Tuning a minibinder against a bacterial adenylate cyclase

The target was adenylate cyclase 1 from Candidatus Accumulibacter, and the sequence used may represent one domain of it. The site consisted mainly of helices bearing small, nonpolar and polar side chains, together with neighbouring strand and loop residues.

Target sequence: MSRDPERYDMRGRNAELTVLFADIRGFTTIAEQMPAAELAAMMNDYLSAMTDVIRLHRGTLDKYVGDAIVAFWGAPVADPLHARHAVAAALAMQAALPALNQRLAVRGWPPLRIGIGINSGIMVVGDMGSRHRRAYTVLGDAVNLAARLQGLSTHYDAGVIVGEATRQELGDWAGTGRLAMPRT

Starting minibinder, 89 residues: MRKLTEEEKKEFKKRFKKGIKLLEKLVKINPEYEDELEELKKGKYENSELLPNESIDGYILFFFRYDENGRLIKFRLIQIPKENYEKIK

This is the structural model for those sequences.
């Protein structure tokens, strides 16, 4: 036991989670063409739309990394269906883009396209950092793989790419949920 | 895309300083912002924008870095919960 009681609250814990990374395709090109105030407003609208979907599907918003959104399922509240809920959220995020893009077009702003990477596995989750610099977040190799899968979405011309561990966690839902990533 | 005028550069720096002052107040009530403040004070960012965001029940503070032709080359976002913003308002 630590002699400093505050150190008990600073440790993460291992948990089986699913993590999602979403990023805007071609963001640098879009950003170069816009005044800062308009870019901030467009990004604010985008982040709001995506955050609402994530929360509707029981996800926890972690943070923004550059122009990426990071979210996870299965903490702080345990979720036995963390992989299913994350994949459903990703599909709903893609499905929300047409309506968002109509609103952006009214403002004269370009349409957004996103790529999403999802992975599952044992991760360290919790309030991590010093006593005064805590953030509720996730760490681990499974998180890094999700980020790389997001980067590959352009190469495969796919809106959502899931890791093998996520597919295994989906089990029959992936097969019986059939056509889990349709674009109709 | 066009070169920034000297007046635009001054206005950007004024807005950047305003964003930094906001973040400095936040550090006093919640040290979790200290790493972000240090990164931004390295002097590479030139502009900021604060927007309310109902989906996170708070605000998003944007910081921007431009090249000399006015092209965006980097940005950061900082989430500010409503309760933190109200403490420094």
């Amino acid at each position: 036991m630590s002699r400093d009681p505050e150190r008990y609250d600073m440790r993460g814990r291992n948990a089986e989670l699913t993590v999602l990374f979403a990023d805007i395709r071609g963001f640098t090109t879009i950003a170069e063409q816009m005044p800062a105030a308009e870019l901030a407003a467009m990004m604010n609208d985008y982040l709001s739309a995506m955050t609402d979907v994530i929360r509707l599907h029981r996800g926890t918003l972690d943070k923004y990394v550059g122009d990426a959104i990071v979210a996870f399922w299965g903490a702080p509240v345990a979720d036995p269906l963390h992989a299913r809920h994350a994949v459903a959220a990703a599909l709903a995020m893609q499905a929300a883009l047409p309506a968002l893009n109509q609103r952006l077009a009214v403002r004269g702003w370009p349409p957004l396209r996103i790529g999403i990477g999802i992975n599952s596995g044992i991760m360290v989750v919790g309030d991590m950092g010093s006593r005064h610099r805590r953030a509720y977040t996730v760490l681990g190799d499974a998180v890094n793989l999700a980020a790389r899968l997001q980067g590959l979405s352009t190469h495969y011309d796919a809106g959502v790419i899931v890791g093998e561990a996520t597919r295994q966690e989906l089990g029959d839902w992936a097969g019986t949920g059939r056509l889990a990533m349709p674009r109709t | 895309m066009r070169k920034l005028t000297e007046e635009e550069k001054k206005e950007f720096k004024k807005r950047f300083k305003k964003g930094i002052k906001l973040l400095e107040k936040l550090v006093k009530i919640n040290p979790e912002y200290e790493d972000e403040l240090e990164e931004l004070k390295k002097g590479k960012y030139e502009n900021s924008e604060l927007l309310p965001n109902e989906s996170i029940d708070g605000y998003i503070l944007f910081f921007f870095r431009y090249d000399e032709n006015g092209r965006l080359i980097k940005f950061r976002l900082i989430q500010i919960p409503k309760e933190n913003y109200e403490k420094i308002k």

All structures and binding effects described here were computed, not measured. Each step added mutations to the current lead, the best design up to that point, and they were kept only if the variant replaced it.

The first step put glycine in place of binder Pro31, which grazed target His132, and arginine in place of Leu77, which rested on target Tyr64. Predicted binding was reduced. Arg77 reached target Leu47 and hydrogen-bonded to the backbone of Asp67 and Ala68, but both it and binder Gln79 left Tyr64. The new bonds may not have repaid the lost packing, or glycine may have loosened its helix.

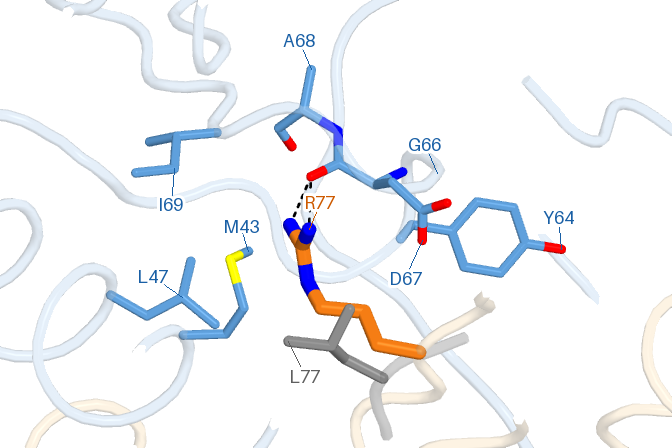
Arginine (orange) in place of binder Leu77 (gray), with target residues including Leu47, Tyr64 and Asp67 in blue. Here and below, any dashes link polar atoms that lie close in one sampled model; the discussion ignores those that don't recur across predictions.

Next came glutamate in place of binder Lys13, histidine in place of Asn53 and lysine in place of Ile56. Lys13 had no lasting contact, Asn53 hydrogen-bonded to target Asn44 and Ser48, and Ile56 skimmed the site. The modelled interface deteriorated sharply, leaving no reliable placement for the binder. A ring may have fitted poorly where the short amide had been, though the new charges could also have contributed.

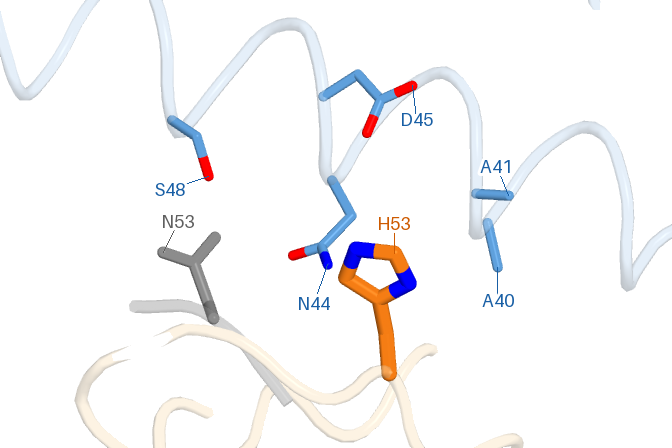
Histidine in place of binder Asn53, overlaid on the lead's pose beside target Asn44 and Ser48.

The third step tried methionine in place of binder Leu51, which covered target Ala40, Ala41 and Asn44, and leucine in place of Phe62, which met target Ala40, Met43 and Asn44. Predicted binding was greatly reduced, and no dependable complex emerged. Both replacements were hydrophobic, which suggested that this helical face required a particular shape as well as nonpolar chemistry.

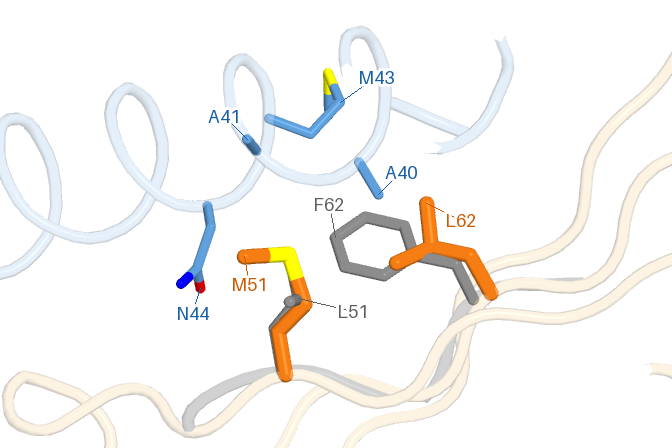
Methionine and leucine in place of binder Leu51 and Phe62, with target Ala40, Ala41, Met43 and Asn44.

Tyrosine in place of binder Phe62 was then combined with arginine in place of Leu72 and glutamine in place of Leu77. The old residues lay against the target around Ala40, Ala31 and Tyr64, respectively. The modelled interface deteriorated severely, and the binder's position became uncertain. Burying polar groups at these largely nonpolar contacts was probably costly.

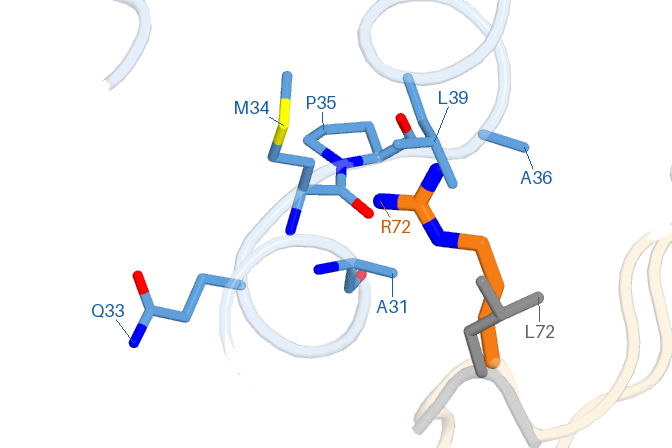
Arginine in place of binder Leu72, overlaid on the lead's pose near target Ala31, Ala36 and Leu39.

Step five placed lysine in place of binder Arg2, which had no stable partner, and asparagine in place of Gln79, which leaned on target Tyr64. A large reduction in predicted binding followed. Asn79, shorter by one methylene, apparently could not reach the tyrosine. Other contacts shifted too, with binder Leu72 taking over target Leu39 from binder Phe64.

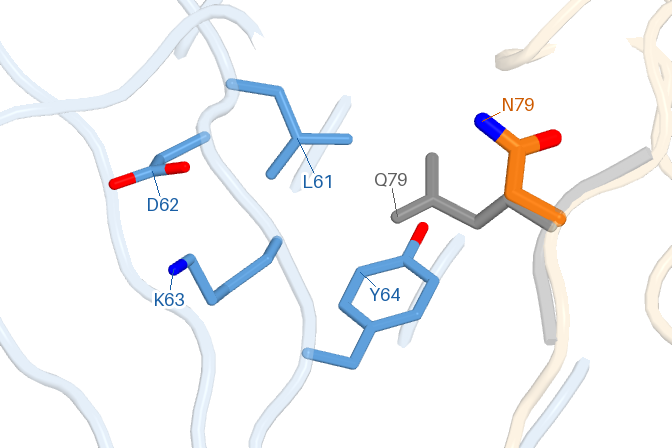
Asparagine in place of binder Gln79, with target Leu61, Lys63 and Tyr64.

The sixth step introduced aspartate in place of binder Leu51 and histidine in place of Phe62, both over target Ala40, plus isoleucine in place of Phe75, which touched target Phe27, Gly66 and Asp67. Predicted binding fell steeply, with no trustworthy arrangement of the chains. The target's alanine methyl groups likely offered polar side chains nothing in return for shedding water.

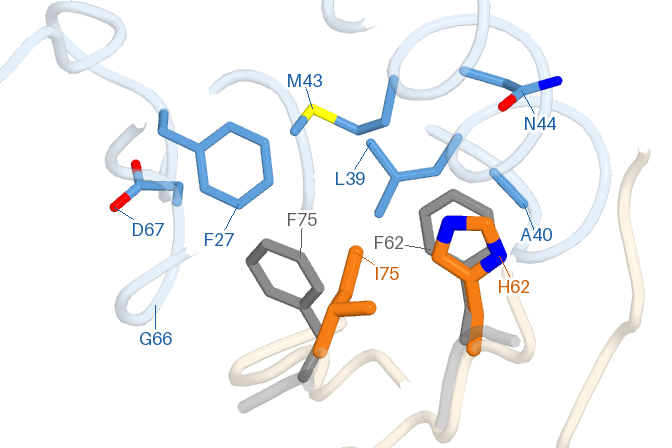
Isoleucine and histidine in place of binder Phe75 and Phe62, overlaid on the lead's pose near target Phe27, Ala40 and Met43.

The next variant carried tyrosine in place of binder Leu51, lysine in place of Phe64 and isoleucine in place of Tyr66. Leu51 sat by target Ala41, Phe64 covered target Ala36, Leu39 and Ala40, and Tyr66 brushed target Ala36. The modelled interface deteriorated badly, and the binder could not be placed with confidence. A charge on the nonpolar patch beneath Phe64 was one plausible cause.

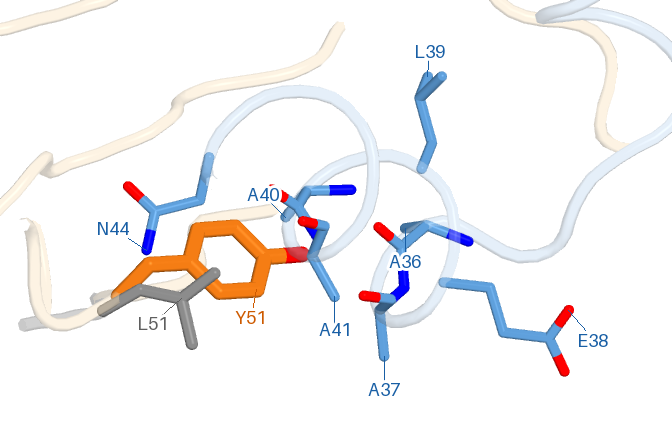
Tyrosine in place of binder Leu51, overlaid on the lead's pose near target Ala40, Ala41 and Asn44.

Step eight put phenylalanine in place of binder Leu4, which had no lasting contact, and leucine in place of Asn30, which grazed target His132. Predicted binding was improved, and this variant became the current lead. Neither new residue held onto the target, but binder Ile56 now settled against target Tyr64, and binder Phe75 against target Met43. The effect may have been indirect, through the binder's fold, and could not be assigned to either mutation.

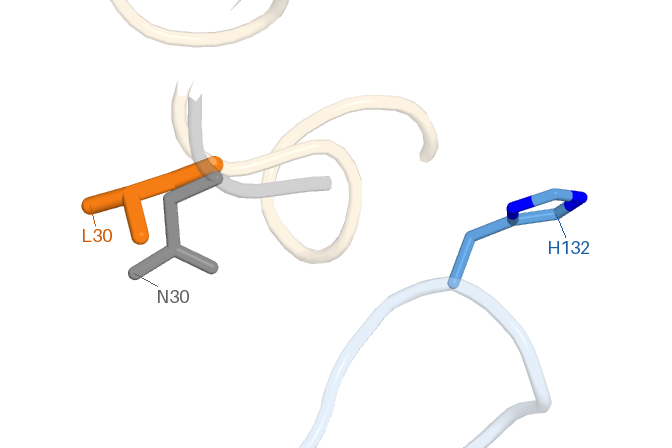
Leucine in place of binder Asn30, with target His132.

On that background came glutamine in place of binder Glu36, which formed a salt bridge with target Arg133, and valine in place of Ser55, which hydrogen-bonded to target Asp52 and the backbone of target Ser48. Predicted binding was strongly reduced. Val55 stayed against the helix and kept its backbone bond to target Arg55, but the serine's side-chain bonds and the salt bridge were gone. Either loss could have mattered.

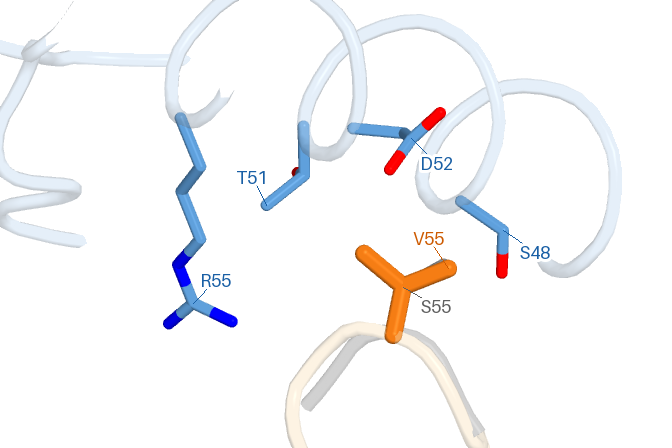
Valine in place of binder Ser55, with target Ser48, Thr51, Asp52 and Arg55.

The tenth step paired tyrosine in place of binder Asn53, the partner of target Asn44 and Ser48, with leucine in place of Phe62, which lay on target Ala40 and Met43. The modelled interface deteriorated greatly, yielding no credible pose. Tyrosine may have crowded the polar contact while leucine underfilled the nonpolar one.

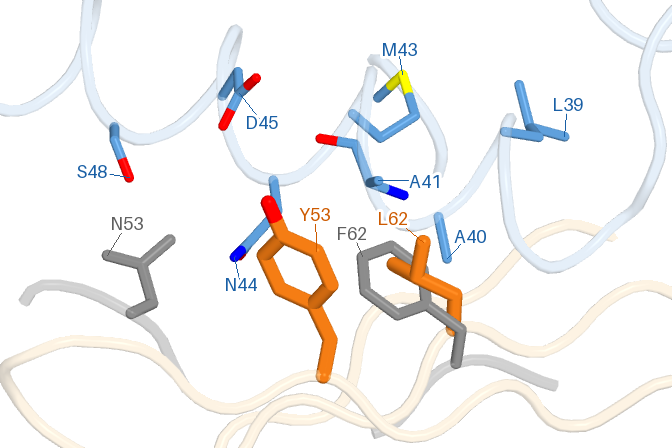
Tyrosine and leucine in place of binder Asn53 and Phe62, overlaid on the lead's pose near target Met43, Asn44 and Ser48.

Arginine in place of binder Tyr33, which skimmed target His132, then accompanied tyrosine in place of Arg71, which rested on target Glu32. This reduced predicted binding. Tyr71 still touched the glutamate but could not complement its charge, and the binder's own Glu32 lost a backbone hydrogen bond to target His132. Both changes were possible explanations.

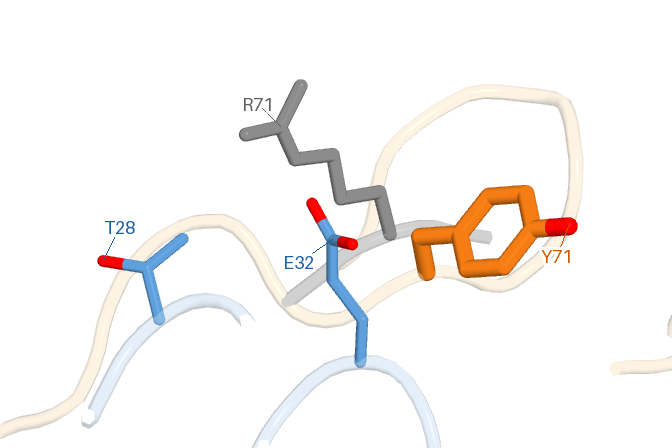
Tyrosine in place of binder Arg71, with target Thr28 and Glu32.

Step twelve combined histidine in place of binder Asn53 with leucine in place of Phe62, again altering contacts along the target helix from Ala40 to Ser48. Predicted binding was much reduced. His53 hydrogen-bonded to target Asn44 and Tyr64 but no longer to Ser48, and Leu62 kept only target Ala40. Binder Phe75 also left target Met43, so uncovering that methionine may have outweighed the histidine's new contacts.

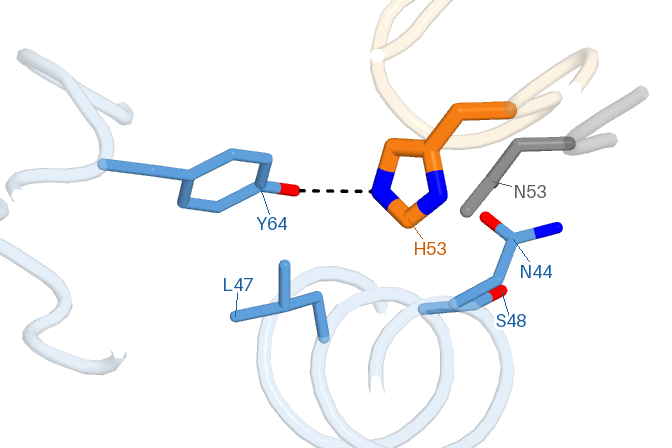
Histidine in place of binder Asn53, with target Asn44, Leu47, Ser48 and Tyr64.

The following step used proline in place of binder Ser55, which bonded to target Ser48, Asp52 and Arg55, and isoleucine in place of Leu77, which met target Tyr64. The modelled interface deteriorated drastically, with no well-defined docking. Proline lacks both a hydroxyl and a backbone NH and may have distorted the loop, although isoleucine's different branching could also have interfered.

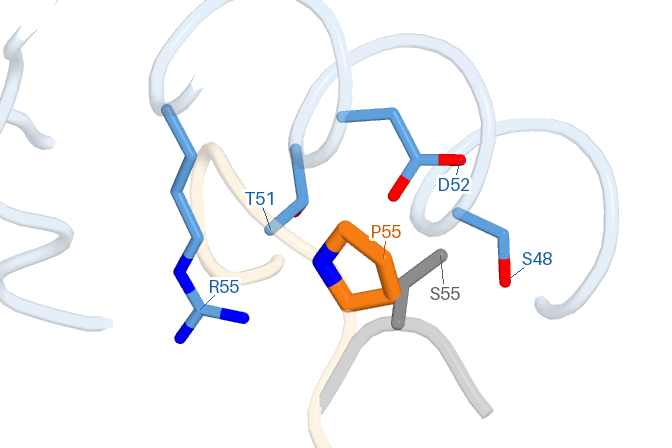
Proline in place of binder Ser55, overlaid on the lead's pose near target Ser48, Asp52 and Arg55.

Step fourteen brought phenylalanine in place of binder Leu51 and glutamine in place of Asn53, both neighbours of target Asn44. It added serine in place of Gln79, which in this lead touched target Tyr64 and hydrogen-bonded to its backbone. Predicted binding dropped sharply, and the pose was uncertain. Each mutation preserved broad chemical character, so size and reach were the likely problems.

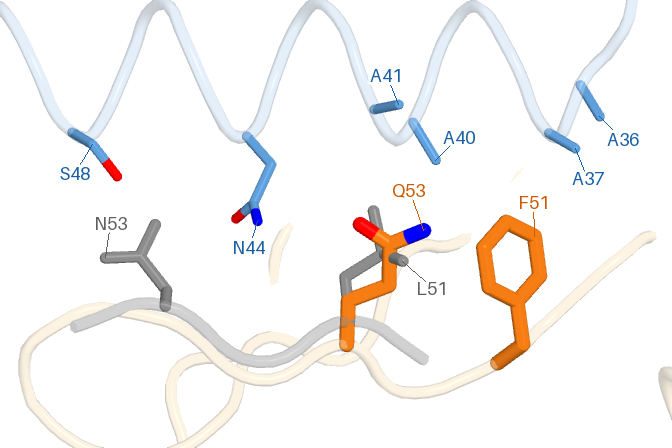
Glutamine and phenylalanine in place of binder Asn53 and Leu51, overlaid on the lead's pose near target Ala40, Asn44 and Ser48.

Next were phenylalanine in place of binder Glu32 and tryptophan in place of Glu34, both near target His132, with isoleucine in place of Phe75, which spanned target Phe27, Met43, Gly66 and Asp67. The modelled interface deteriorated. Phe32 preserved the old contacts and Trp34 made no lasting ones, while Ile75 lost Met43 and Asp67. The smaller side chain probably could not cover the same surface as the ring.

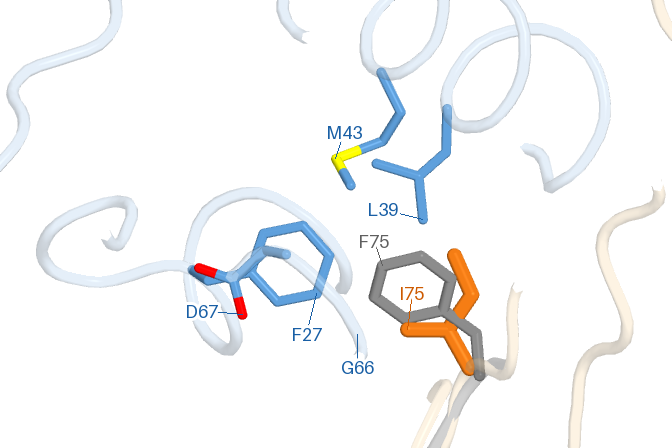
Isoleucine in place of binder Phe75, with target Phe27, Met43, Gly66 and Asp67.

The sixteenth step set asparagine in place of binder Met1, which touched target Glu32, and threonine in place of Ser55, beside target Ser48 and Asp52. Predicted binding was heavily reduced, and no reliable complex formed in the model. Threonine retains a hydroxyl, so this result, alongside those with valine and proline, hinted that serine's small size mattered too. A role for Met1 could not be excluded.

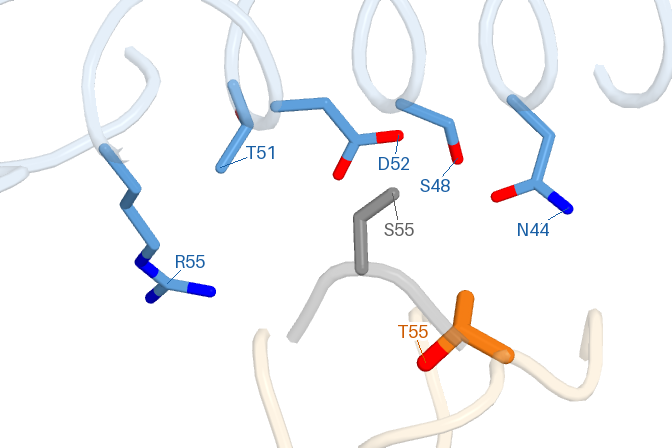
Threonine in place of binder Ser55, overlaid on the lead's pose near target Ser48, Thr51 and Asp52.

Another step put lysine in place of binder Tyr33, alanine in place of binder Ser48 and isoleucine in place of Leu72. The first two had little or no target contact, while Leu72 rested on target Ala31. The modelled interface improved, and all three mutations entered the current lead. Ile72 reached target Ala36 and Leu39 as well as Ala31, and binder Ser55 gained a hydrogen bond to the side chain of target Ser48. Broader nonpolar packing was a plausible reason, though Lys33 and Ala48 might have helped without steady contacts.

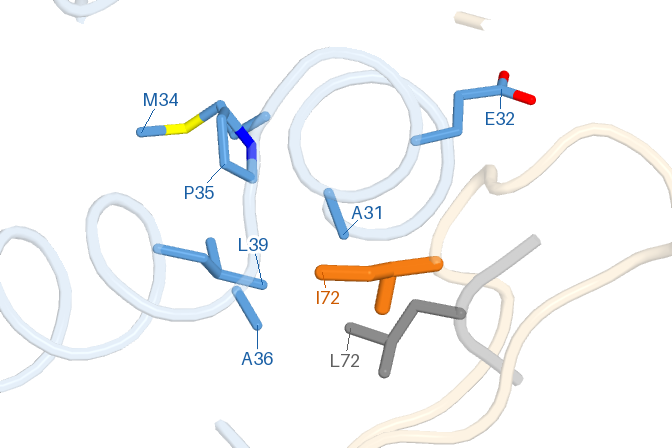
Isoleucine in place of binder Leu72, with target Ala31, Ala36 and Leu39.

Step eighteen tried leucine in place of binder Ile56, glutamine in place of Phe75 and glycine in place of Glu83. Ile56 lay on target Tyr64, Phe75 covered the patch around target Phe27, and Glu83 had no stable partner. Predicted binding was greatly reduced. The binder adopted a different pose, with Leu56 on target Asp141 and Gln75 against target Ile161, bonded to the backbone of Val160. Losing the aromatic ring may have removed an anchor at the original site.

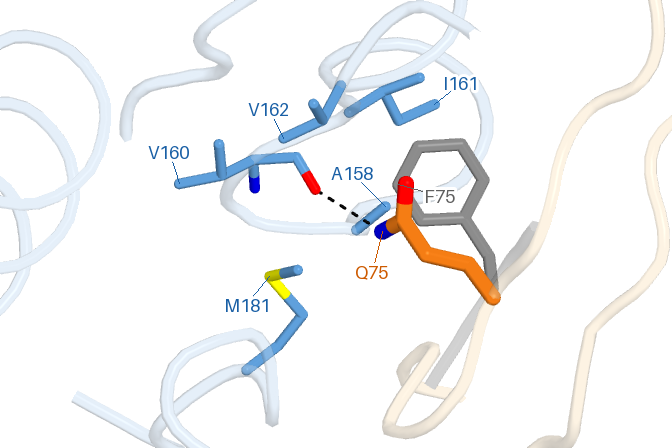
Glutamine in place of binder Phe75, with the earlier binder superimposed, near target Val160 and Ile161.

The best design overall came from step seventeen, and its predicted binding was greatly improved over the start, with a confidently modelled interface. It carried phenylalanine in place of Leu4, leucine in place of Asn30, lysine in place of Tyr33, alanine in place of Ser48 and isoleucine in place of Leu72.

Final sequence: MRKFTEEEKKEFKKRFKKGIKLLEKLVKILPEKEDELEELKKGKYENAELLPNESIDGYILFFFRYDENGRIIKFRLIQIPKENYEKIK

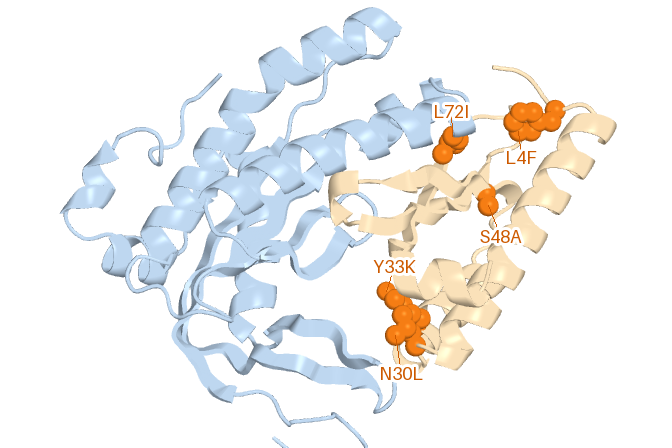
The whole final complex, with the target in pale blue, the binder in pale orange and side chains that differ from the start as orange spheres.

The predictions favored a closely fitted hydrophobic surface: binder Leu51, Phe62 and Phe64 over the target helix around Ala40, Phe75 across target Phe27 and Met43, and Ile72 against target Ala31, Ala36 and Leu39. Beside it they favored compact hydrogen-bonding residues, with binder Asn53 serving target Asn44 and Ser48, and binder Ser55 serving target Ser48 and Asp52. Target Tyr64 was best met by the binder's aliphatic Ile56, Ile60 and Leu77 and the long amide of Gln79.

Because mutations always came in groups, these preferences remained inferences. The changes to avoid appeared to be polar or charged groups on the nonpolar patches, smaller replacements for the interface phenylalanines, a reshaped Leu51, added bulk at binder positions 53 and 55, and a shorter side chain at 79. Predicted gains came with that core preserved and the mutations made at its edge or away from the interface.